Scientist: The target is sulfurtransferase complex subunit TusB from Candidatus Lokiarchaeota: MQEKKKIVYLYGFSHTNDAKFDILFEIIQEHSQLNIDMIIIFLHDGVIGTSKRTLTTEKLRNLLNLPISVYALIPDIKARGMDPKTLNDKVKGIGYDQLVDVLVESEKIVSWM

The starting antibody Fv is: VH: QVQLVQSGGGLVKPGGSLRLSCAASGFTFSRSRMSWIRQAPGKGLEWVSDITAIRGTTEYADFVKGRLTISRDNVKNSMYLHMNSLRVEDTAVYYCARRGQGYFVWGQGTLVTVSA VL: EIVMTQSPGTLSLSPGETATLSCRASQMDDPSFIAWYQQRRGQAPRLLIYGDSLRATDTPDRFRGSGSGTDFILTISRLEPEDFAVYYCQYSNDGISTFGQGTKLEIK

This is the structural model for those sequences.
Amino acid sequence: MQEKKKIVYLYGFSHTNDAKFDILFEIIQEHSQLNIDMIIIFLHDGVIGTSKRTLTTEKLRNLLNLPISVYALIPDIKARGMDPKTLNDKVKGIGYDQLVDVLVESEKIVSWM
Amino acid sequence: QVQLVQSGGGLVKPGGSLRLSCAASGFTFSRSRMSWIRQAPGKGLEWVSDITAIRGTTEYADFVKGRLTISRDNVKNSMYLHMNSLRVEDTAVYYCARRGQGYFVWGQGTLVTVSA
Amino acid sequence: EIVMTQSPGTLSLSPGETATLSCRASQMDDPSFIAWYQQRRGQAPRLLIYGDSLRATDTPDRFRGSGSGTDFILTISRLEPEDFAVYYCQYSNDGISTFGQGTKLEIK
């Protein structure tokens, strides 16, 4: 079993009508065809819109249909009055300890914040 | 490709000691959290111990605390389980594993038999 | 303490059929992660599904993980002879990992 190179994107911007999200999606989609393990971590305002209680944007829906790990930082969810239990089924809430583990294991960290 | 090659198992009497070894290749061992999991014959899987990558922080299951010591050598890309005061109920296949976010990638396992 | 309960204990099916294996956590913590493993007789466990529903690199697409809350399902479509094995679910909340007791999928 061959282990893929891991690249982590930290994304802290709202993903509704955001040109940065479109660019992120294109990068992820292109790399999904390579032997690269792509991980997205939503934090700051990037956690907004990850709840199944809100309308999921087409862009986020398309991203979530890719075979990638998508996380959202629980402290940032709670700081915005959101409930982590309402996260989209394809978004996994993580704490600071898990965030550190992901960052330590990653070959490259790209911050969009 | 990820490889975890285990050694050091065998037969030992109750009260005895044993050291299990796990040699890693095909991934960046020094950045990886590592684990031991065991499986008694005919039984299910049971987590034993963890060691983190950078700080080397260890965790142990309650049933083995005080008798087992996990360690790592990032120069040799190797992990160890030093087992002391072994009991018959410690008889199991012991698996070395790389721990990801909520999952394990397993070595081939090594049998430890504790029998009078 | 979180207990993972798998059902059924044994599932008898024929090649070509669809298997549905269930796993229930006694409670849900945040964060939490579910993984599924296959263990063939005499072999080490093999990762099939991680992050609740993501397939590991070599996992055939006939294996599908799903679920939410405390209830999780592994579905195996168009069973092949090599799929008859024991399956374990695993819960993790970052320090501690807990395994279900296993479901044996055997040929009818």

Colleague: All structures and binding effects here are computed predictions rather than measurements.

Scientist: Numbering each chain sequentially, what happens with serine in place of light Thr57 and glutamate in place of light Asp94?

Colleague: The design greatly underperforms the start in silico. Light Thr57 only grazes the target, while light Asp94 rests on target Gln98, near Asp97 and Asp101. A longer acid might worsen repulsion there, but the mutant has no reliable pose to show this.

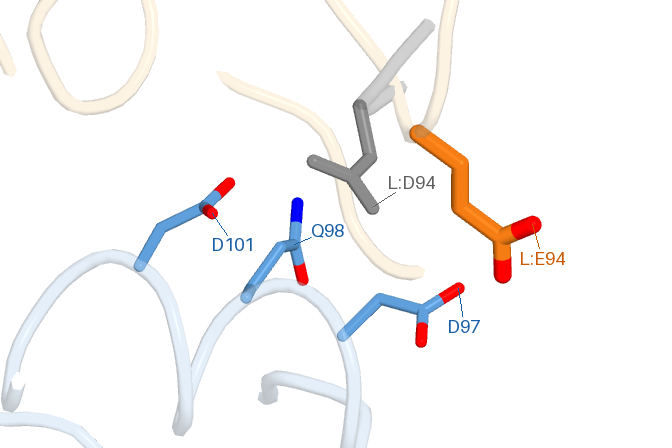
Glutamate in place of light Asp94 near target Asp97, Gln98 and Asp101, with the old side chain gray, the new orange and the target blue. Throughout, dashed lines are the polar contacts of just the one model drawn; the description keeps to bonds found in a majority of the models.

Scientist: And leucine in place of light Phe33, with phenylalanine in place of light Tyr50?

Colleague: The calculation strongly disfavors them. Light Phe33 lies against target Tyr71 and Lys92, and light Tyr50 brushes target Asp37 and Ser69. Losing either the ring or the hydroxyl could matter, but the new contacts are uncertain.

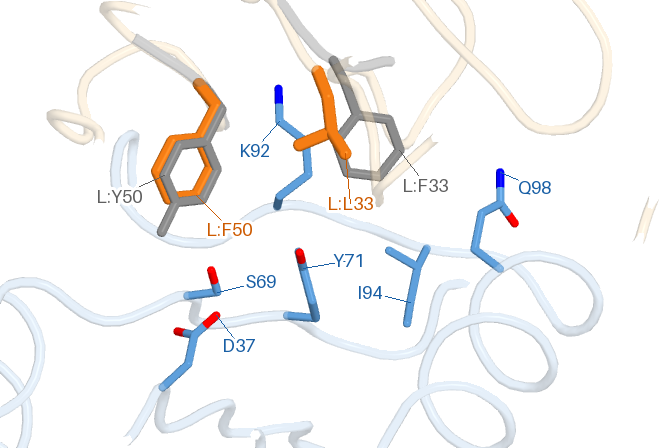
Light Leu33 and Phe50, overlaid on the earlier pose, near target Asp37, Ser69, Tyr71 and Lys92.

Scientist: What about proline in place of heavy Arg99 and glycine in place of light Ser32?

Colleague: That is far inferior by the score. Heavy Arg99 skims target Glu105, and light Ser32 makes a backbone hydrogen bond to target Lys92. Proline restricts a backbone and glycine loosens it, so the loops may change shape, though no dependable pose emerges.

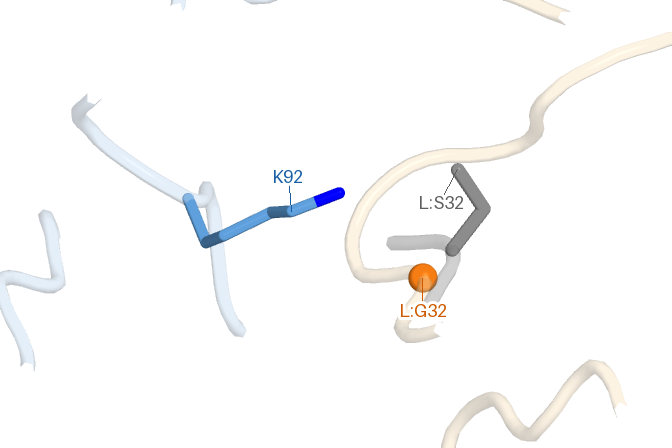
Glycine in place of light Ser32 beside target Lys92.

Scientist: Lysine in place of heavy Gln101, alone?

Colleague: It is predicted to be highly deleterious, so the start remains the best design so far. The glutamine sits against target Val102. The mutant cannot be placed confidently, but a charge plausibly suits that nonpolar neighbor poorly.

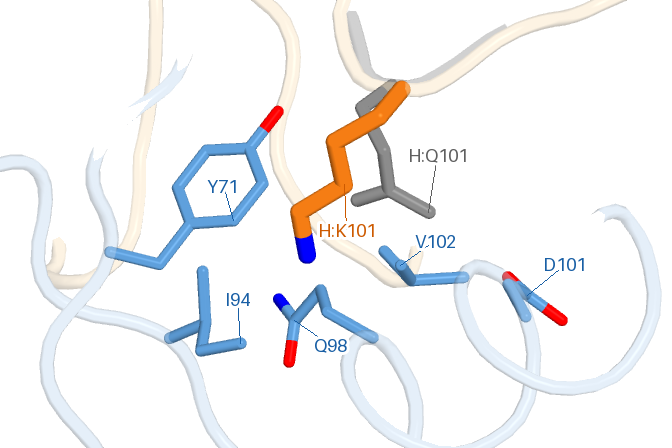
Lysine in place of heavy Gln101, overlaid on the earlier pose, near target Tyr71 and Val102.

Scientist: How about lysine in place of heavy Arg99, tyrosine in place of light Asp30 and aspartate in place of light Ser92?

Colleague: This greatly outperforms the start in silico, and all three carry forward. Light Asp30 scarcely reaches the target, whereas the tyrosine covers target Ile74, Pro84 and Gly93, a largely nonpolar patch suited to a ring. Light Pro31 also gains a backbone hydrogen bond with target Gly93, although heavy Arg31 loses its bond to target Ser106. Heavy Lys99 and light Asp92 make only glancing contacts. The tyrosine's change is the most visible, but its contribution isn't isolated.

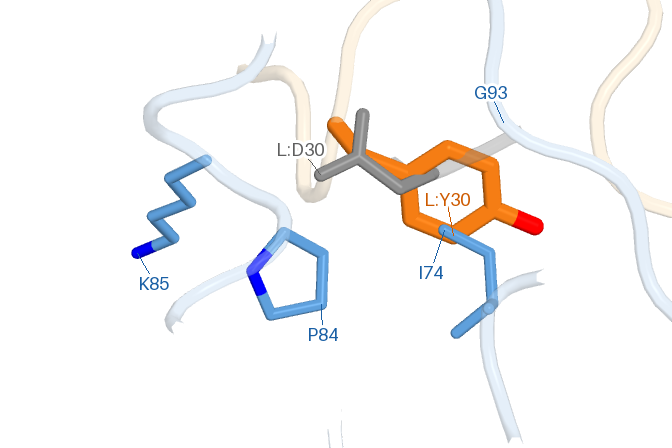
Tyrosine in place of light Asp30 near target Ile74, Pro84 and Gly93, with the old binder overlaid on the new pose.

Scientist: What of lysine in place of heavy Gln101, leucine in place of light Phe33 and glutamate in place of light Asp52?

Colleague: They are computed to be very unfavorable against the best design so far. With no trustworthy pose, the fate of light Asp52's salt bridge to target Lys92 is unknown, as is that of the packing on target Tyr71 and Val102. The lysine, already deleterious alone, is a likely contributor.

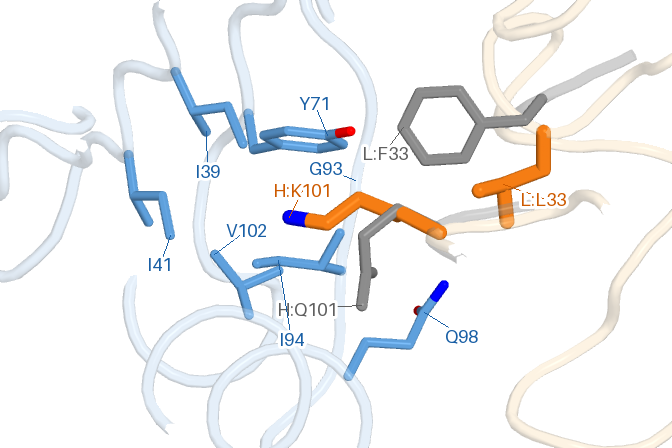
Heavy Lys101 and light Leu33, overlaid on the earlier pose, near target Tyr71, Ile94 and Val102.

Scientist: And valine in place of heavy Gln101?

Colleague: The calculation favors it, and it is kept. The pose shifts, and valine meets target Tyr71 and Gln98 instead of Val102. A compact nonpolar side chain seems to fit here better than glutamine or lysine. Heavy Arg31 regains its hydrogen bond to target Ser106, while light Pro31 loses its bond with target Gly93.

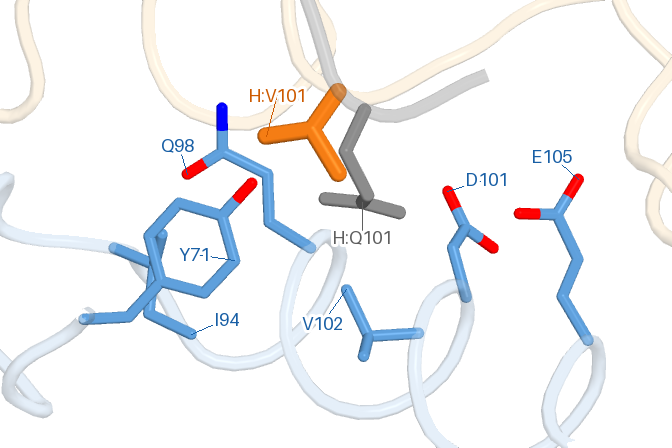
Valine in place of heavy Gln101 among target Tyr71, Gln98 and Val102.

Scientist: What about alanine in place of light Phe33 and glutamine in place of light Asp94?

Colleague: The pair is predicted to be neutral and isn't kept. In a shifted pose, alanine retains target Lys92 but loses Tyr71, Ile94 and Gln98. Glutamine gives up the aspartate's hydrogen bonds to the backbone of target Asp97 and Gln98. Relief of repulsion from target Asp97 might offset those losses.

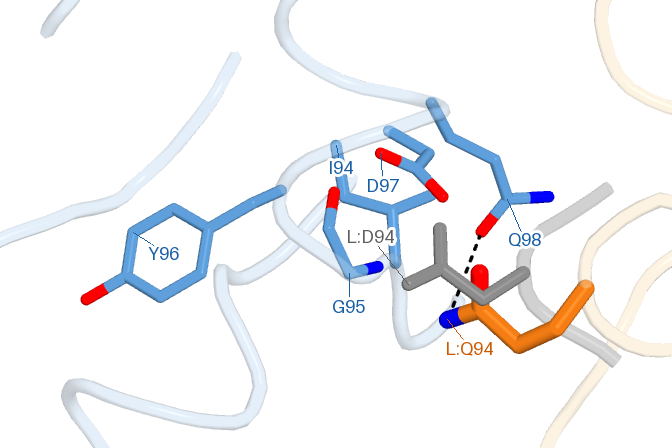
Glutamine in place of light Asp94 near target Gly95, Asp97 and Gln98.

Scientist: Asparagine in place of both heavy Ser32 and light Asp94?

Colleague: That underperforms the best design so far in silico. Either residue at heavy 32 just brushes target Glu105. Light Asn94 loses the bonds to the target backbone, and heavy Arg98 loses its salt bridge to target Glu105. Either loss might contribute.

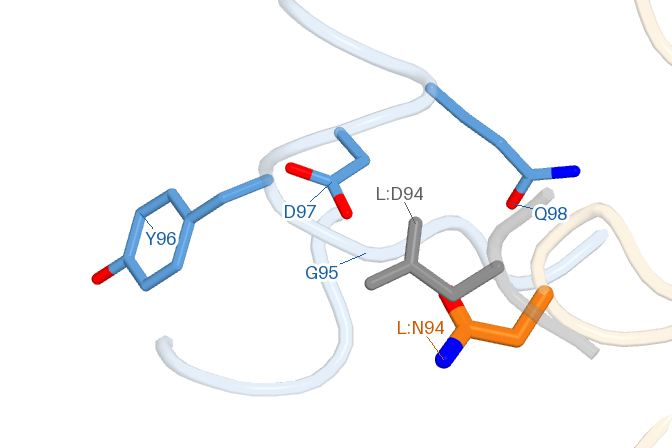
Asparagine in place of light Asp94 near target Gly95, Asp97 and Gln98.

Scientist: How do leucine in place of heavy Ile54, arginine in place of light Pro31 and glycine in place of light Asp52 fare?

Colleague: They are strongly disfavored by the calculation. Leucine preserves the contact with target Val104. Arginine keeps target Ile74 but loses the proline's fit against target Ile94 and Gly95, and glycine removes the salt bridge to target Lys92. The light mutations therefore look the likelier causes.

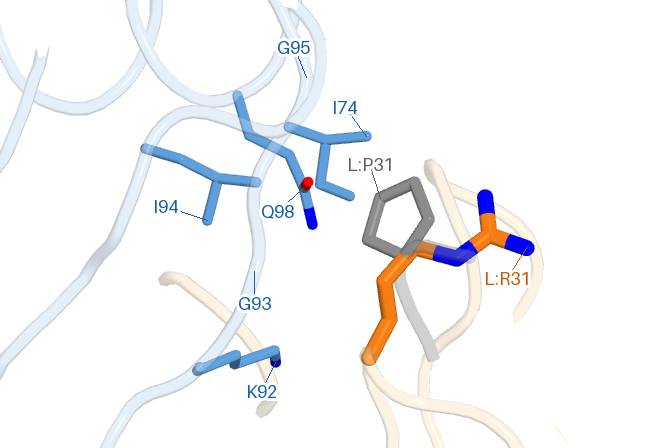
Arginine in place of light Pro31 near target Ile74, Ile94 and Gly95.

Scientist: And isoleucine in place of heavy Gly26, with glutamine in place of light Asp94?

Colleague: The design is far inferior by the score. Isoleucine loses the glycine's faint contact with target Glu3, glutamine again lacks the bonds to the target backbone, and heavy Val101 leaves target Gln98. Since this glutamine also appears in a neutral design, the contacts don't fully explain so large a drop.

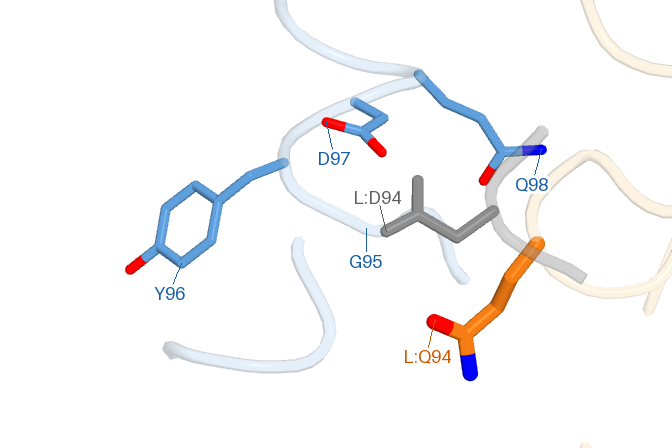
Glutamine in place of light Asp94 beside target Gly95 through Gln98.

Scientist: What about lysine in place of heavy Arg33, asparagine in place of heavy Arg98 and arginine in place of light Gly95?

Colleague: Together they are predicted to be highly deleterious. Heavy Arg33 forms a salt bridge with target Asp101, heavy Arg98 pairs with target Glu3 and Glu105, and light Gly95 grazes target Gln98. Disrupted charge pairing or crowding could be responsible, but the mutant's placement is unresolved.

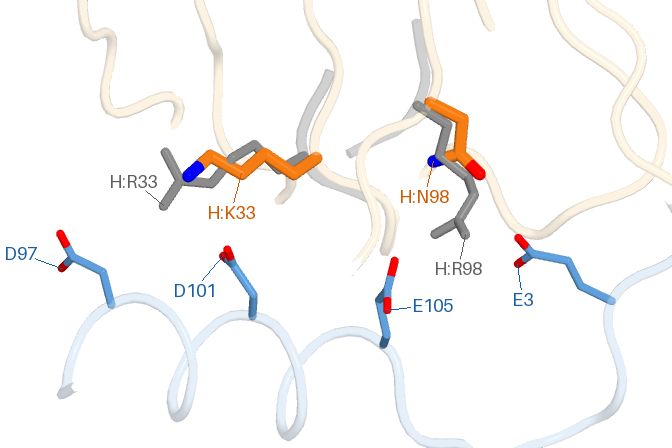
Heavy Asn98 and Lys33, overlaid on the earlier pose, near target Glu3, Asp101 and Glu105.

Scientist: Isoleucine in place of heavy Gly26, with leucine in place of heavy Gly100?

Colleague: This is superior by the score and becomes the best design so far. Heavy Ile26 now forms a backbone-to-backbone hydrogen bond with target Glu3, while heavy Val2 loses contact with that residue. Heavy Leu100 lightly touches target Lys6 and Glu105, where glycine had no steady partner. The other design with this isoleucine lacks the bond, so its effect seems to depend on context.

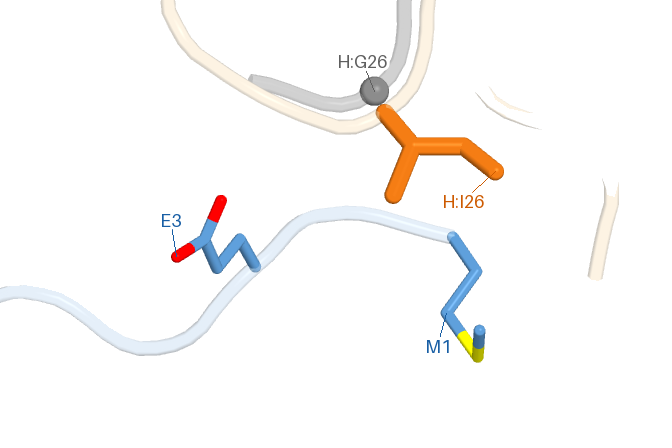
Isoleucine in place of heavy Gly26 near target Met1 and Glu3.

Scientist: And asparagine in place of light Ser32?

Colleague: It is computed to be unfavorable. Asparagine trades the serine's backbone hydrogen bond with target Lys92 for packing there and bonds to the backbone of target Asn88 and Val91. Meanwhile light Tyr30 slides from target Pro84 and Lys85 toward Gly93 through Gly95, and light Pro31 loses target Ile94. The new bonds may not repay that rearrangement.

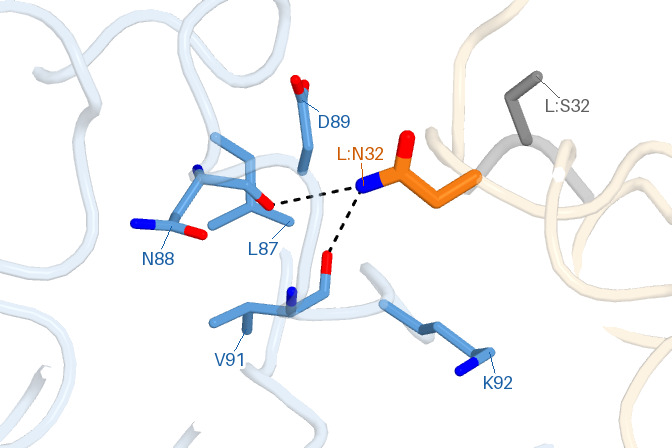
Asparagine in place of light Ser32 near target Asn88, Val91 and Lys92, with the old binder overlaid on the new pose.

Scientist: What of aspartate in place of heavy Ile26, tyrosine in place of heavy Phe27 and glycine in place of heavy Arg98?

Colleague: That underperforms badly in silico. Glycine cannot form the salt bridges to target Glu3 and Glu105, and aspartate may repel target Glu3, which heavy Phe27 only skims. Without a credible pose, these remain inferences.

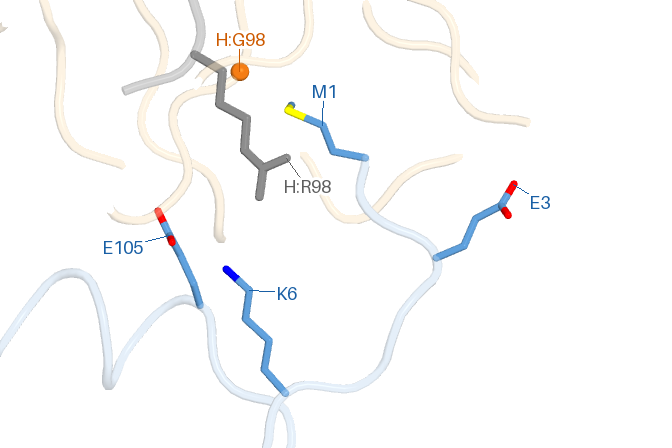
Glycine in place of heavy Arg98, overlaid on the earlier pose, near target Glu3, Lys6 and Glu105.

Scientist: Which design is best overall?

Colleague: The one carrying heavy Ile26, Lys99, Leu100 and Val101 with light Tyr30 and Asp92. It is far superior to the start by the score, and its interface is confidently predicted: VH: QVQLVQSGGGLVKPGGSLRLSCAASIFTFSRSRMSWIRQAPGKGLEWVSDITAIRGTTEYADFVKGRLTISRDNVKNSMYLHMNSLRVEDTAVYYCARKLVGYFVWGQGTLVTVSA VL: EIVMTQSPGTLSLSPGETATLSCRASQMDYPSFIAWYQQRRGQAPRLLIYGDSLRATDTPDRFRGSGSGTDFILTISRLEPEDFAVYYCQYDNDGISTFGQGTKLEIK

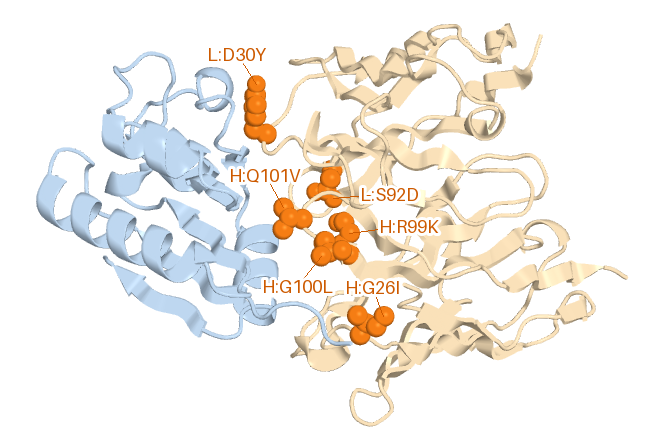
The final complex, with the target pale blue, the binder pale orange and side chains that differ from the start as orange spheres.

Scientist: So what does this target want from a binder?

Colleague: The predictions favor arginines at heavy 33 and 98, facing target Asp101, Glu3 and Glu105, and aspartate at light 52, facing target Lys92. They also favor tyrosine at light 30 and proline at light 31 over target Pro84, Ile74 and Ile94, and isoleucine at heavy 26 together with leucine at heavy 100. Light Asp92 and Asp94 supply modelled hydrogen bonds around target Gln98. All of that rests on combined mutations, whereas single ones support compact, nonpolar valine at heavy 101 and serine over asparagine at light 32.

The calculation disfavors lysine at heavy 101 and designs that remove the salt bridges, and no design replacing light Phe33 or Asp94 comes out ahead.